# Designing a minibinder for a YtxH domain-containing protein

The target is a YtxH domain-containing protein from Gemmatimonadota.

Target sequence: MRSRTRVFMGSVAVGVAAGWMLAQQRLARHQRDLFSPRPLRRLAALGYLAGQEGIETVRVLRDYLRWERQPMLRQRADAIVRRMEATIG

Starting binder: SEEEEEIKEEVKYIIKAIFFEAEDSSDPKKALKEAIKLVKEIVKDDDDDDDDDDDDDDDDEEILDMAENLLDKLGNMDDESLRKLFRRLDKAF

Backbone model:
């Protein structure tokens, strides 16, 4: 009587789908937090975006740099953009 | 709870941001001190700007305290271990 394999495989499939949905929600949230009035939230969004390599991230960060005035946040965002442009390009 | 998960996720991405490119540093301990300085300046720089309030700042203070405790533990690691950690952080997310 080993029906645990079917339950286990069903649970894995549900976990993968839930994980993917949570990842999509995190992406949307961090893109909004990039322009938050709280600097720690902006810093966290930069850390998230640093792992999302791609031309779209570069474009978002360049828009962010037009808006952000805090020098340390600007310096960090600029470093991320430079690394991504070197990788893409 | 959902709020605890959100705080943990925020702390993880703050750590990734402050250690960005730390693996490329020729001096990992200096990179660590620069990361600590960045966090302290971002938080402390509110002295004059907007002094008020600290209404929800208890959460920020808890995040900063957790980050500082983690950074102290990292400061006790040797350079090779720090480089491995920085490399893993760069790839983890």
């Amino acid at each position: 009587m080993r029906s645990r394999t079917r339950v286990f495989m069903g649970s894995v499939a549900v976990g993968v789908a839930a994980g993917w949905m949570l990842a999509q929600q995190r992406l949307a949230r961090h893109q909004r937090d990039l322009f938050s009035p709280r600097p720690l939230r902006r810093l966290a969004a930069l850390g998230y975006l640093a792992g999302q390599e791609g031309i779209e991230t570069v474009r978002v960060l360049r828009d962010y740099l037009r808006w952000e005035r805090q020098p340390m946040l600007r310096q960090r965002a600029d470093a991320i953009v430079r690394r991504m442009e070197a990788t893409i390009g | 709870s959902e709020e605890e998960e959100e705080i943990k996720e925020e702390v993880k991405y703050i750590i990734k941001a402050i250690f960005f490119e730390a693996e490329d540093s020729s001096d990992p301990k200096k990179a660590l001190k620069e990361a600590i300085k960045l966090v302290k300046e971002i938080v402390k720089d509110d002295d004059d700007d907007d002094d008020d309030d600290d209404d929800d700042d208890d959460d920020d203070e808890e995040i900063l305290d957790m980050a500082e405790n983690l950074l102290d533990k990292l400061g006790n690691m040797d350079d090779e271990s720090l480089r491995k950690l920085f490399r893993r952080l760069d790839k983890a997310f």

Every structure and effect on binding described here comes from computation, not experiment.

## Step 1

Would replacing F with N at binder position 93 improve on the parent, meaning the best design so far?

Prediction: Yes, a better binder, which becomes the parent. At the binder's tail, F93 only grazes target G51, and N93 makes no lasting contact, so the contacts leave the gain unexplained.

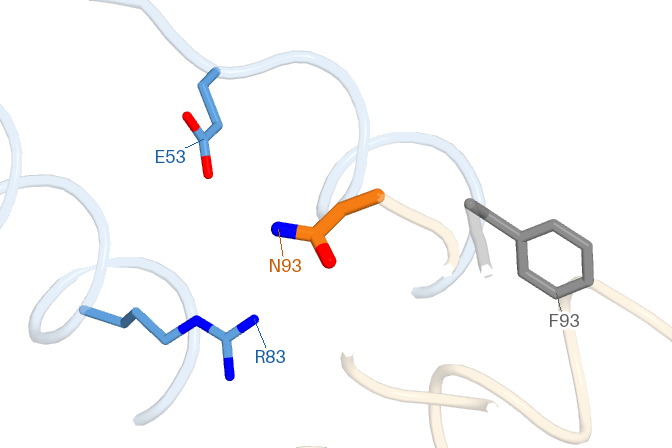
F to N at position 93 near target E53 and R83, with the old side chain gray, the new orange and target residues blue. Each close-up shows one of several predicted models, with close polar atoms joined by dashes; a bond that most other predictions lack is treated as absent in the text.

## Step 2

Is Y to Q at position 13 better, worse or the same for binding?

Prediction: Far worse. Y13, in the binder's first helix, lies against target H30, A44, G47 and Y48. With glutamine, no reliable binding arrangement emerges, suggesting that this patch needs the broad aromatic ring.

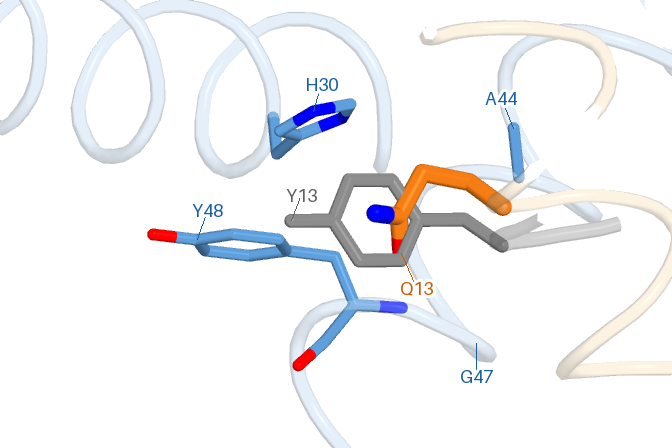
Y to Q at position 13, with target H30, A44, G47 and Y48.

## Step 3

Should E to L at position 6, with F to P at position 20, keep, gain or lose binding?

Prediction: Likely to lose a great deal. In the parent, E6 forms a salt bridge with target R29, and the loop residue F20 nestles against target A50, A79, I80 and R83. The variant cannot be placed with confidence, and neither replacement can be blamed alone.

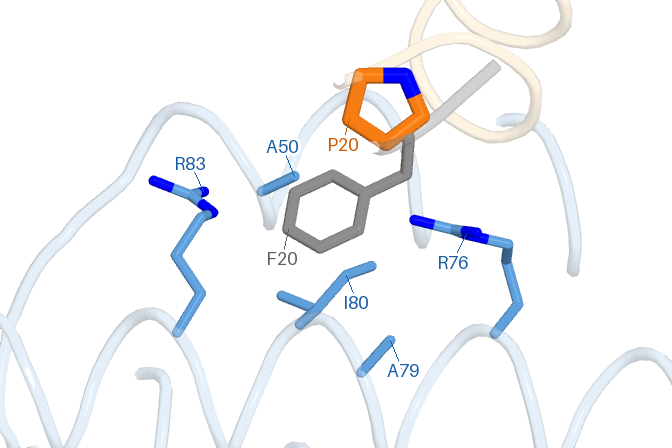
F to P at position 20, with target A50, R76, A79, I80 and R83.

## Step 4

Does K to H at position 12 hurt or help binding?

Prediction: It helps, and is carried forward. Neither residue keeps steady contact with the target from this spot in the first helix, so the reason is unclear.

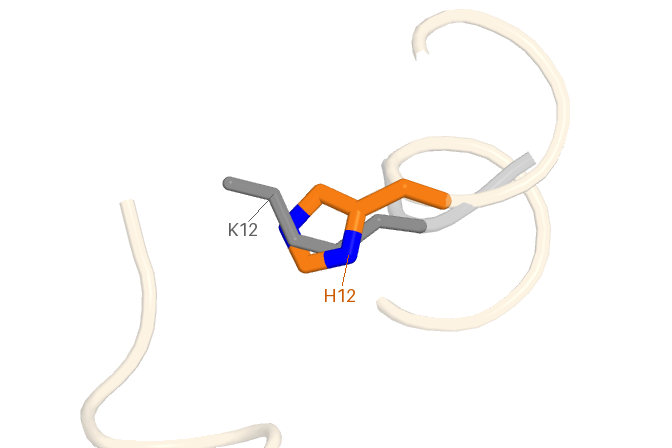
K to H at position 12, with no target residue close enough to draw.

## Step 5

How does E to Y at position 10, with D to A at position 56, stack up against the parent?

Prediction: Ahead of it, and both are kept. Binder E10 sits near the like-charged target D33. Tyrosine instead hydrogen-bonds to target D33 and R41 and rests against R29, H30, R41 and A44. Binder A56 gives up the aspartate's faint contact with target R38 and R41. Trading repulsion for packing plausibly helps, though the replacements are not tested separately.

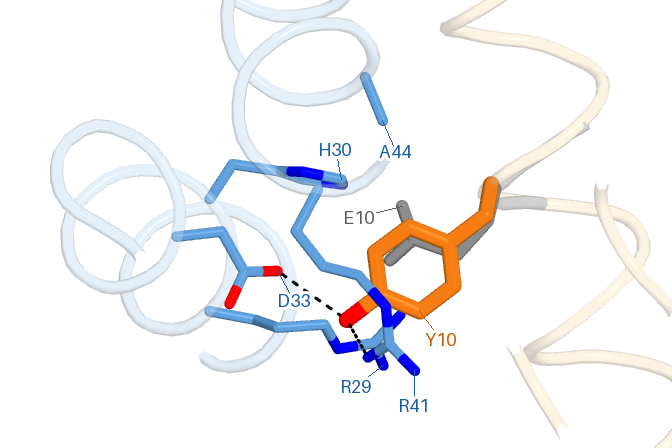
E to Y at position 10, with target R29, H30, D33, R41 and A44.

## Step 6

Is E to T at position 9 worth synthesizing for tighter binding?

Prediction: Probably not; binding looks unchanged, and the parent stays. Binder E9 forms salt bridges with target R26 and R29 and a hydrogen bond with H30. Threonine merely brushes R26 and H30, so those bonds appear dispensable.

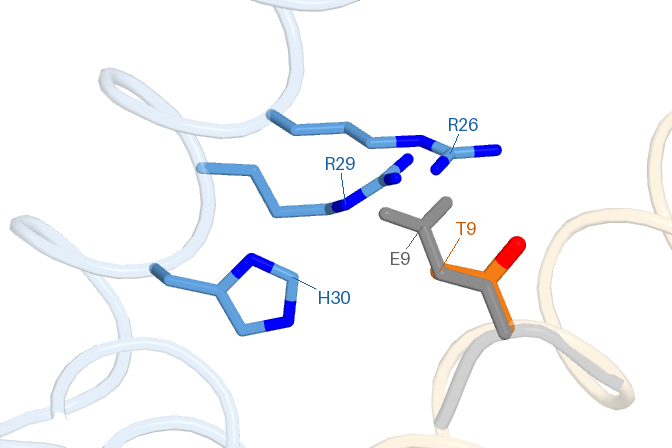
E to T at position 9, with target R26, R29 and H30.

## Step 7

Would ordering D to F at position 59 give me a better binder?

Prediction: Yes, and it becomes the parent. In the binder's third helix, D59 hardly reaches target R41, whereas phenylalanine lies against it. Binder A56 also meets target R38, although binder Y10 loses its hydrogen bond to R41. Arginine's flat charged group pairs well with aromatic rings, which may explain the gain.

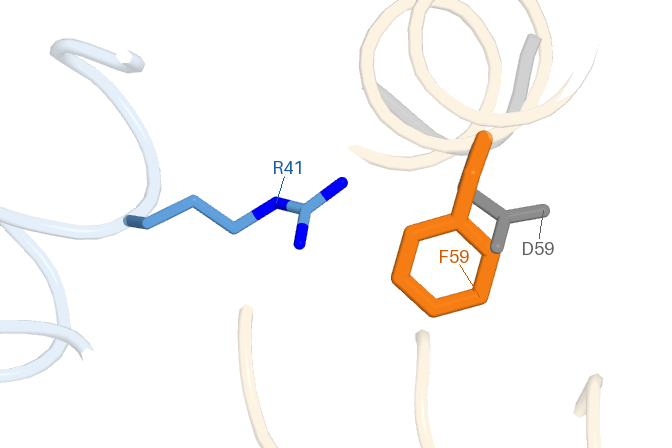
D to F at position 59, with target R41.

## Step 8

Is I to F at position 42, with V to W at position 43, better, worse or the same?

Prediction: Worse, so both are dropped. In the binder's second helix, I42 fits against target P39, L43, Q70 and L73. Phenylalanine adds target L40 and M72 but loses L43, while binder W43 loses the valine's contact with target L40. The pair may be too bulky for this largely hydrophobic patch.

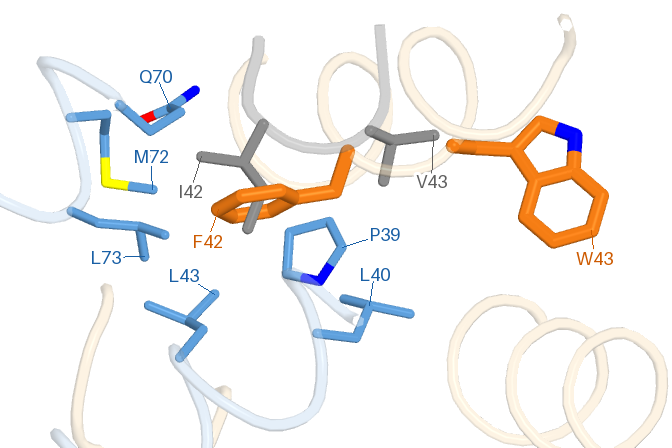
I to F at position 42 and V to W at position 43, with target P39, L40, L43, M72 and L73.

## Step 9

Is K to P at position 16 expected to keep, gain or lose binding?

Prediction: Likely to lose it heavily. Binder K16 only skims target G47, and proline makes no stable contact. Binder L38 also leaves target L43. Proline lacks the backbone NH that helices rely on, so it probably distorts the first helix.

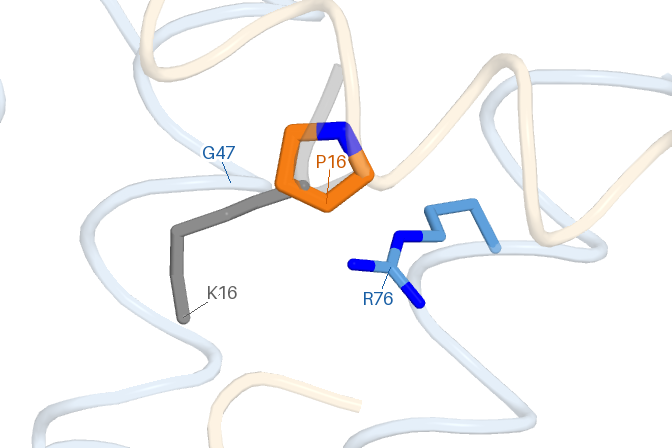
K to P at position 16, with target G47 and R76.

## Step 10

Does D to E at position 45 hurt or help?

Prediction: Neither, and the parent stands. Binder D45 hydrogen-bonds to target Q70, which the longer glutamate scarcely touches. That bond may matter little, or a new contact between binder E41 and target M72 may compensate.

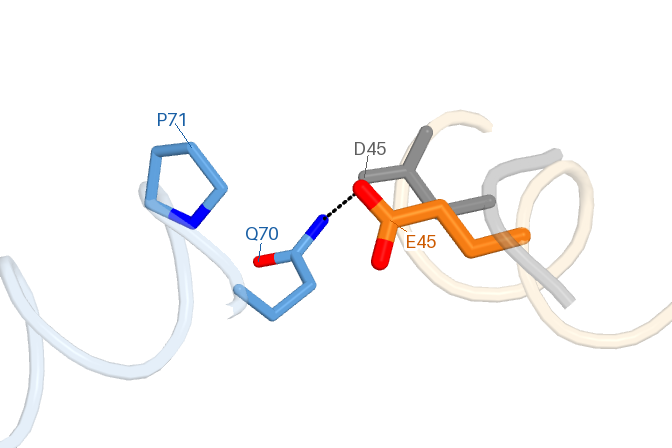
D to E at position 45, with target Q70 and P71.

## Step 11

How does Y to I at position 10, with I to Q at position 14, compare with the parent?

Prediction: Far behind it. The binder docks differently. Its I10 meets target A44, G47 and Y48, without the tyrosine's hydrogen bond to D33. Binder I14 covers target L40, L43 and A44, whereas Q14 lies by L43 and G47 and hydrogen-bonds to R76. Together, the lost ring and added polarity probably unsettle the first helix's fit.

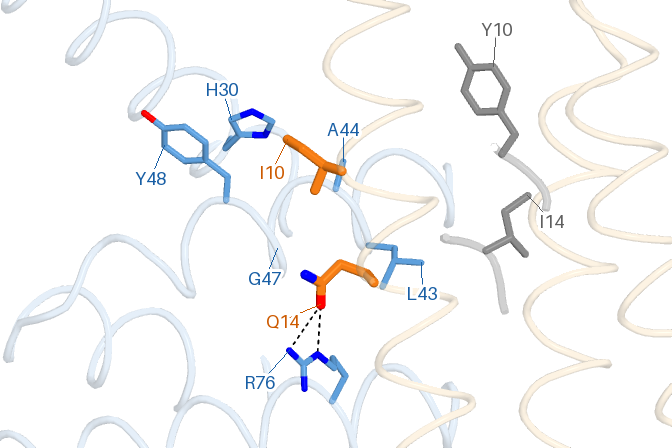
Y to I at position 10 and I to Q at position 14, with target H30, L43, A44, G47, Y48 and R76.

## Step 12

Is A to G at position 17, with I to L at position 42, worth making?

Prediction: No, it probably binds far worse. Binder A17 touches target L43, and its backbone hydrogen-bonds to target R76; glycine keeps neither interaction. Binder L42 retains the isoleucine's partners and adds target M72. Helix-loosening glycine is the likelier culprit, but it is not tested alone.

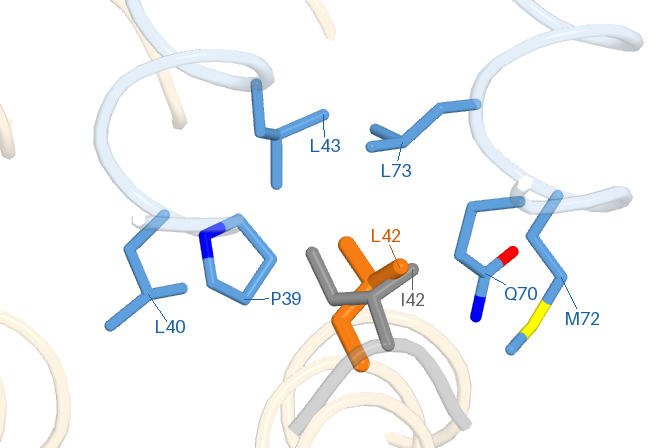
I to L at position 42, with target P39, L43, Q70, M72 and L73.

## Step 13

Would N to G at position 93 give me a better binder?

Prediction: No, a worse one. In this parent, N93 grazes target G51, while glycine grazes target Q52. Such faint contacts do not explain why asparagine fares better than both glycine and phenylalanine.

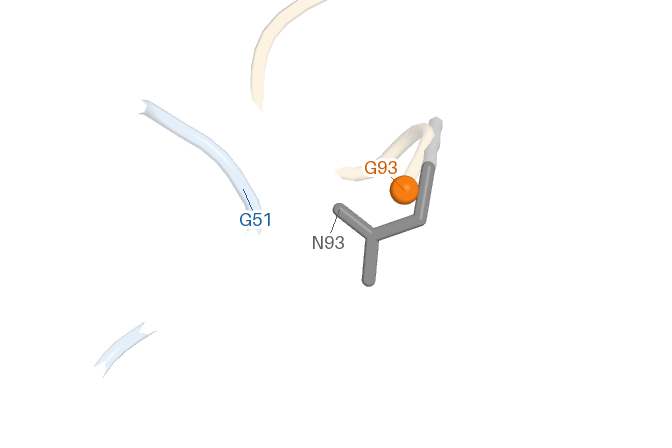
N to G at position 93, with target G51.

## Step 14

Is E to W at position 9 better, worse or the same?

Prediction: The same, so E9 stays. Tryptophan gives up the salt bridges to target R26 and R29 and leans on R29 and H30. With threonine also tolerated, this position seems permissive.

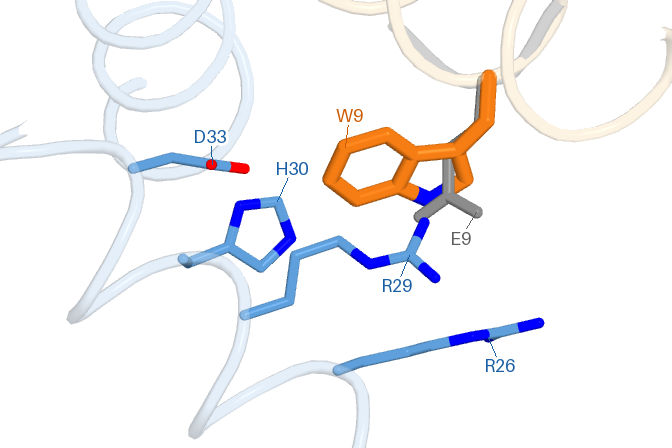
E to W at position 9, with target R26, R29, H30 and D33.

## Step 15

Should D to P at position 46 keep, gain or lose binding?

Prediction: Likely to keep it, leaving the parent in place. Binder D46's contact with target P39 disappears, while binder E41 gains contact with target Q70 and M72. This loop probably accommodates proline more easily than a helix does.

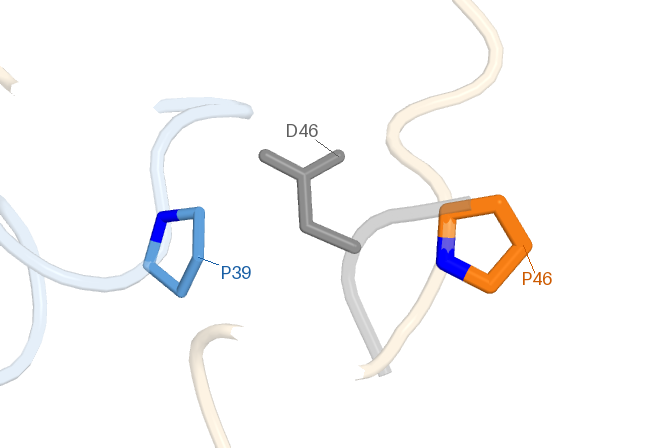
D to P at position 46, with target P39.

## Step 16

Does F to P at position 20, with I to V at position 42, hurt or help?

Prediction: It hurts badly. Binder P20 still touches target R76 but loses the backbone hydrogen bond to it, along with the ring's contacts with A50, A79, I80 and R83. The shorter binder V42 keeps target P39 and L73 but loses L43 and Q70. Both patches seem underfilled, and the blame cannot be divided.

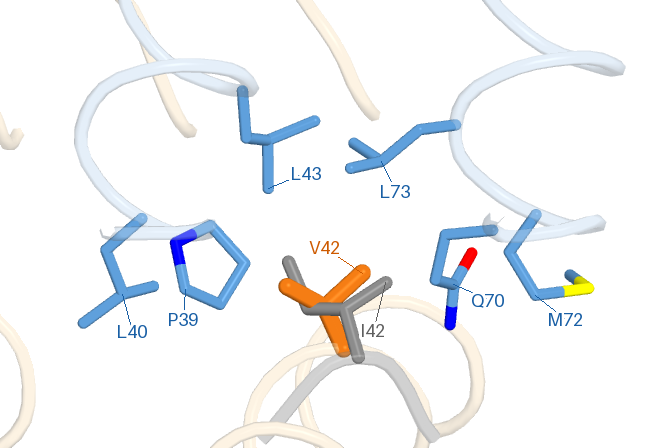
I to V at position 42, with target P39, L43, Q70 and L73.

## Step 17

How does A to L at position 17 stack up against the parent?

Prediction: Far behind it. Leucine keeps target L43 and reaches G47 and I80, but the backbone hydrogen bonds from binder positions 17 and 20 to target R76 vanish. Binder I14 also leaves target L40, and binder I18 leaves L43. The larger side chain probably props the helix away from its seat.

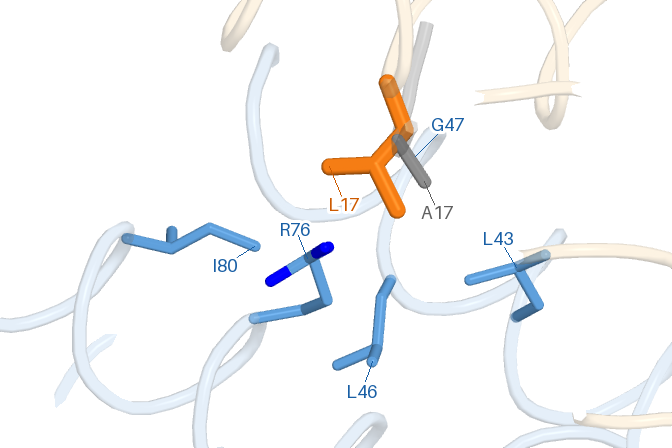
A to L at position 17, with target L43, G47, R76 and I80.

## Step 18

Is E to Y at position 21 worth synthesizing?

Prediction: No, it probably binds worse. The binder's loop residue E21 rests against target R83, whereas tyrosine only brushes target R76. Binder F20 loses its hydrogen bond to R76, and binder I18 and L38 leave target L43, suggesting that the ring disturbs nearby packing.

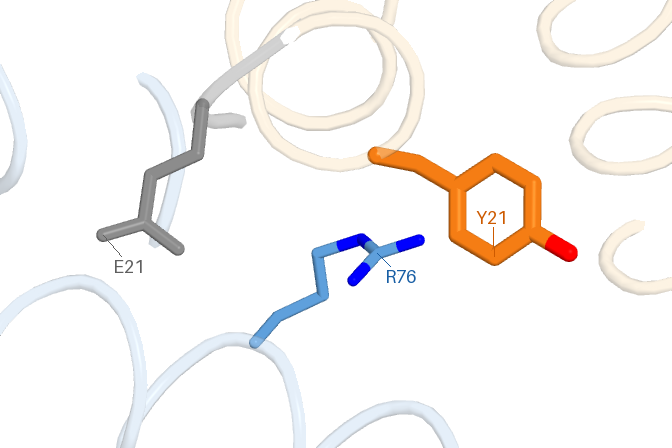
E to Y at position 21, with target R76.

## Step 19

Would ordering E to K at position 21 give me a better binder?

Prediction: No, an equivalent one, so E21 stays. Lysine lies along target R83 as glutamate does. A long, flexible side chain appears to matter more here than charge.

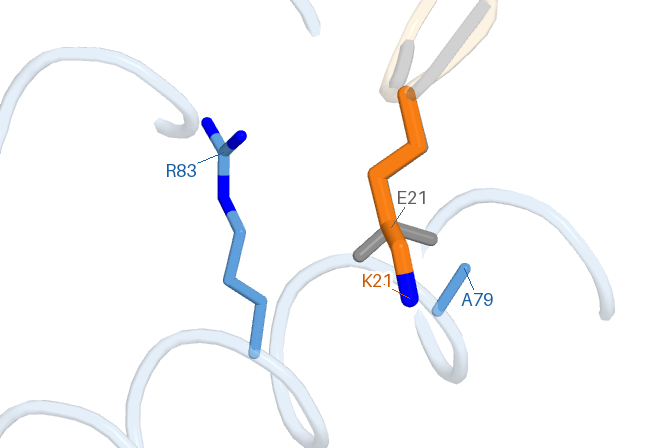
E to K at position 21, with target A79 and R83.

## What does this target want from a binder?

The best design comes from step 7 and is predicted to bind far better than the start. It carries E to Y at position 10, K to H at 12, D to A at 56, D to F at 59 and F to N at 93.

Final binder: SEEEEEIKEYVHYIIKAIFFEAEDSSDPKKALKEAIKLVKEIVKDDDDDDDDDDDADDFDEEILDMAENLLDKLGNMDDESLRKLFRRLDKAN

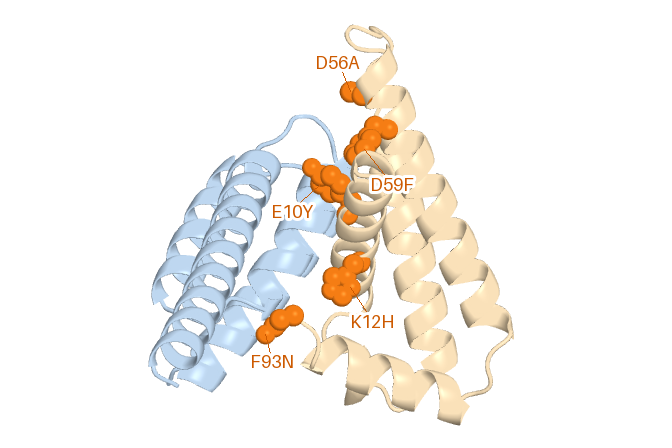
The final complex, with the target pale blue, the binder pale orange and the changed side chains as orange spheres.

The predictions favor an aromatic binder Y13 over target A44, G47 and Y48, a small A17 beside target L43, and F59 against target R41. Evidence from paired replacements also supports a hydrogen-bonding Y10 by target D33, a hydrophobic I14 on target L40 and L43, an aromatic F20 by target I80, and a medium-sized I42 by target P39 and L73. Binder H12 and N93 are favored for reasons the contacts do not reveal.

Binder positions 9, 45 and 46 tolerate the replacements tried, and position 21 accepts either charge. The predictions argue against proline in the first helix, bulk at position 17, tyrosine at 21, glycine at 93, and enlarging 42 and 43 together.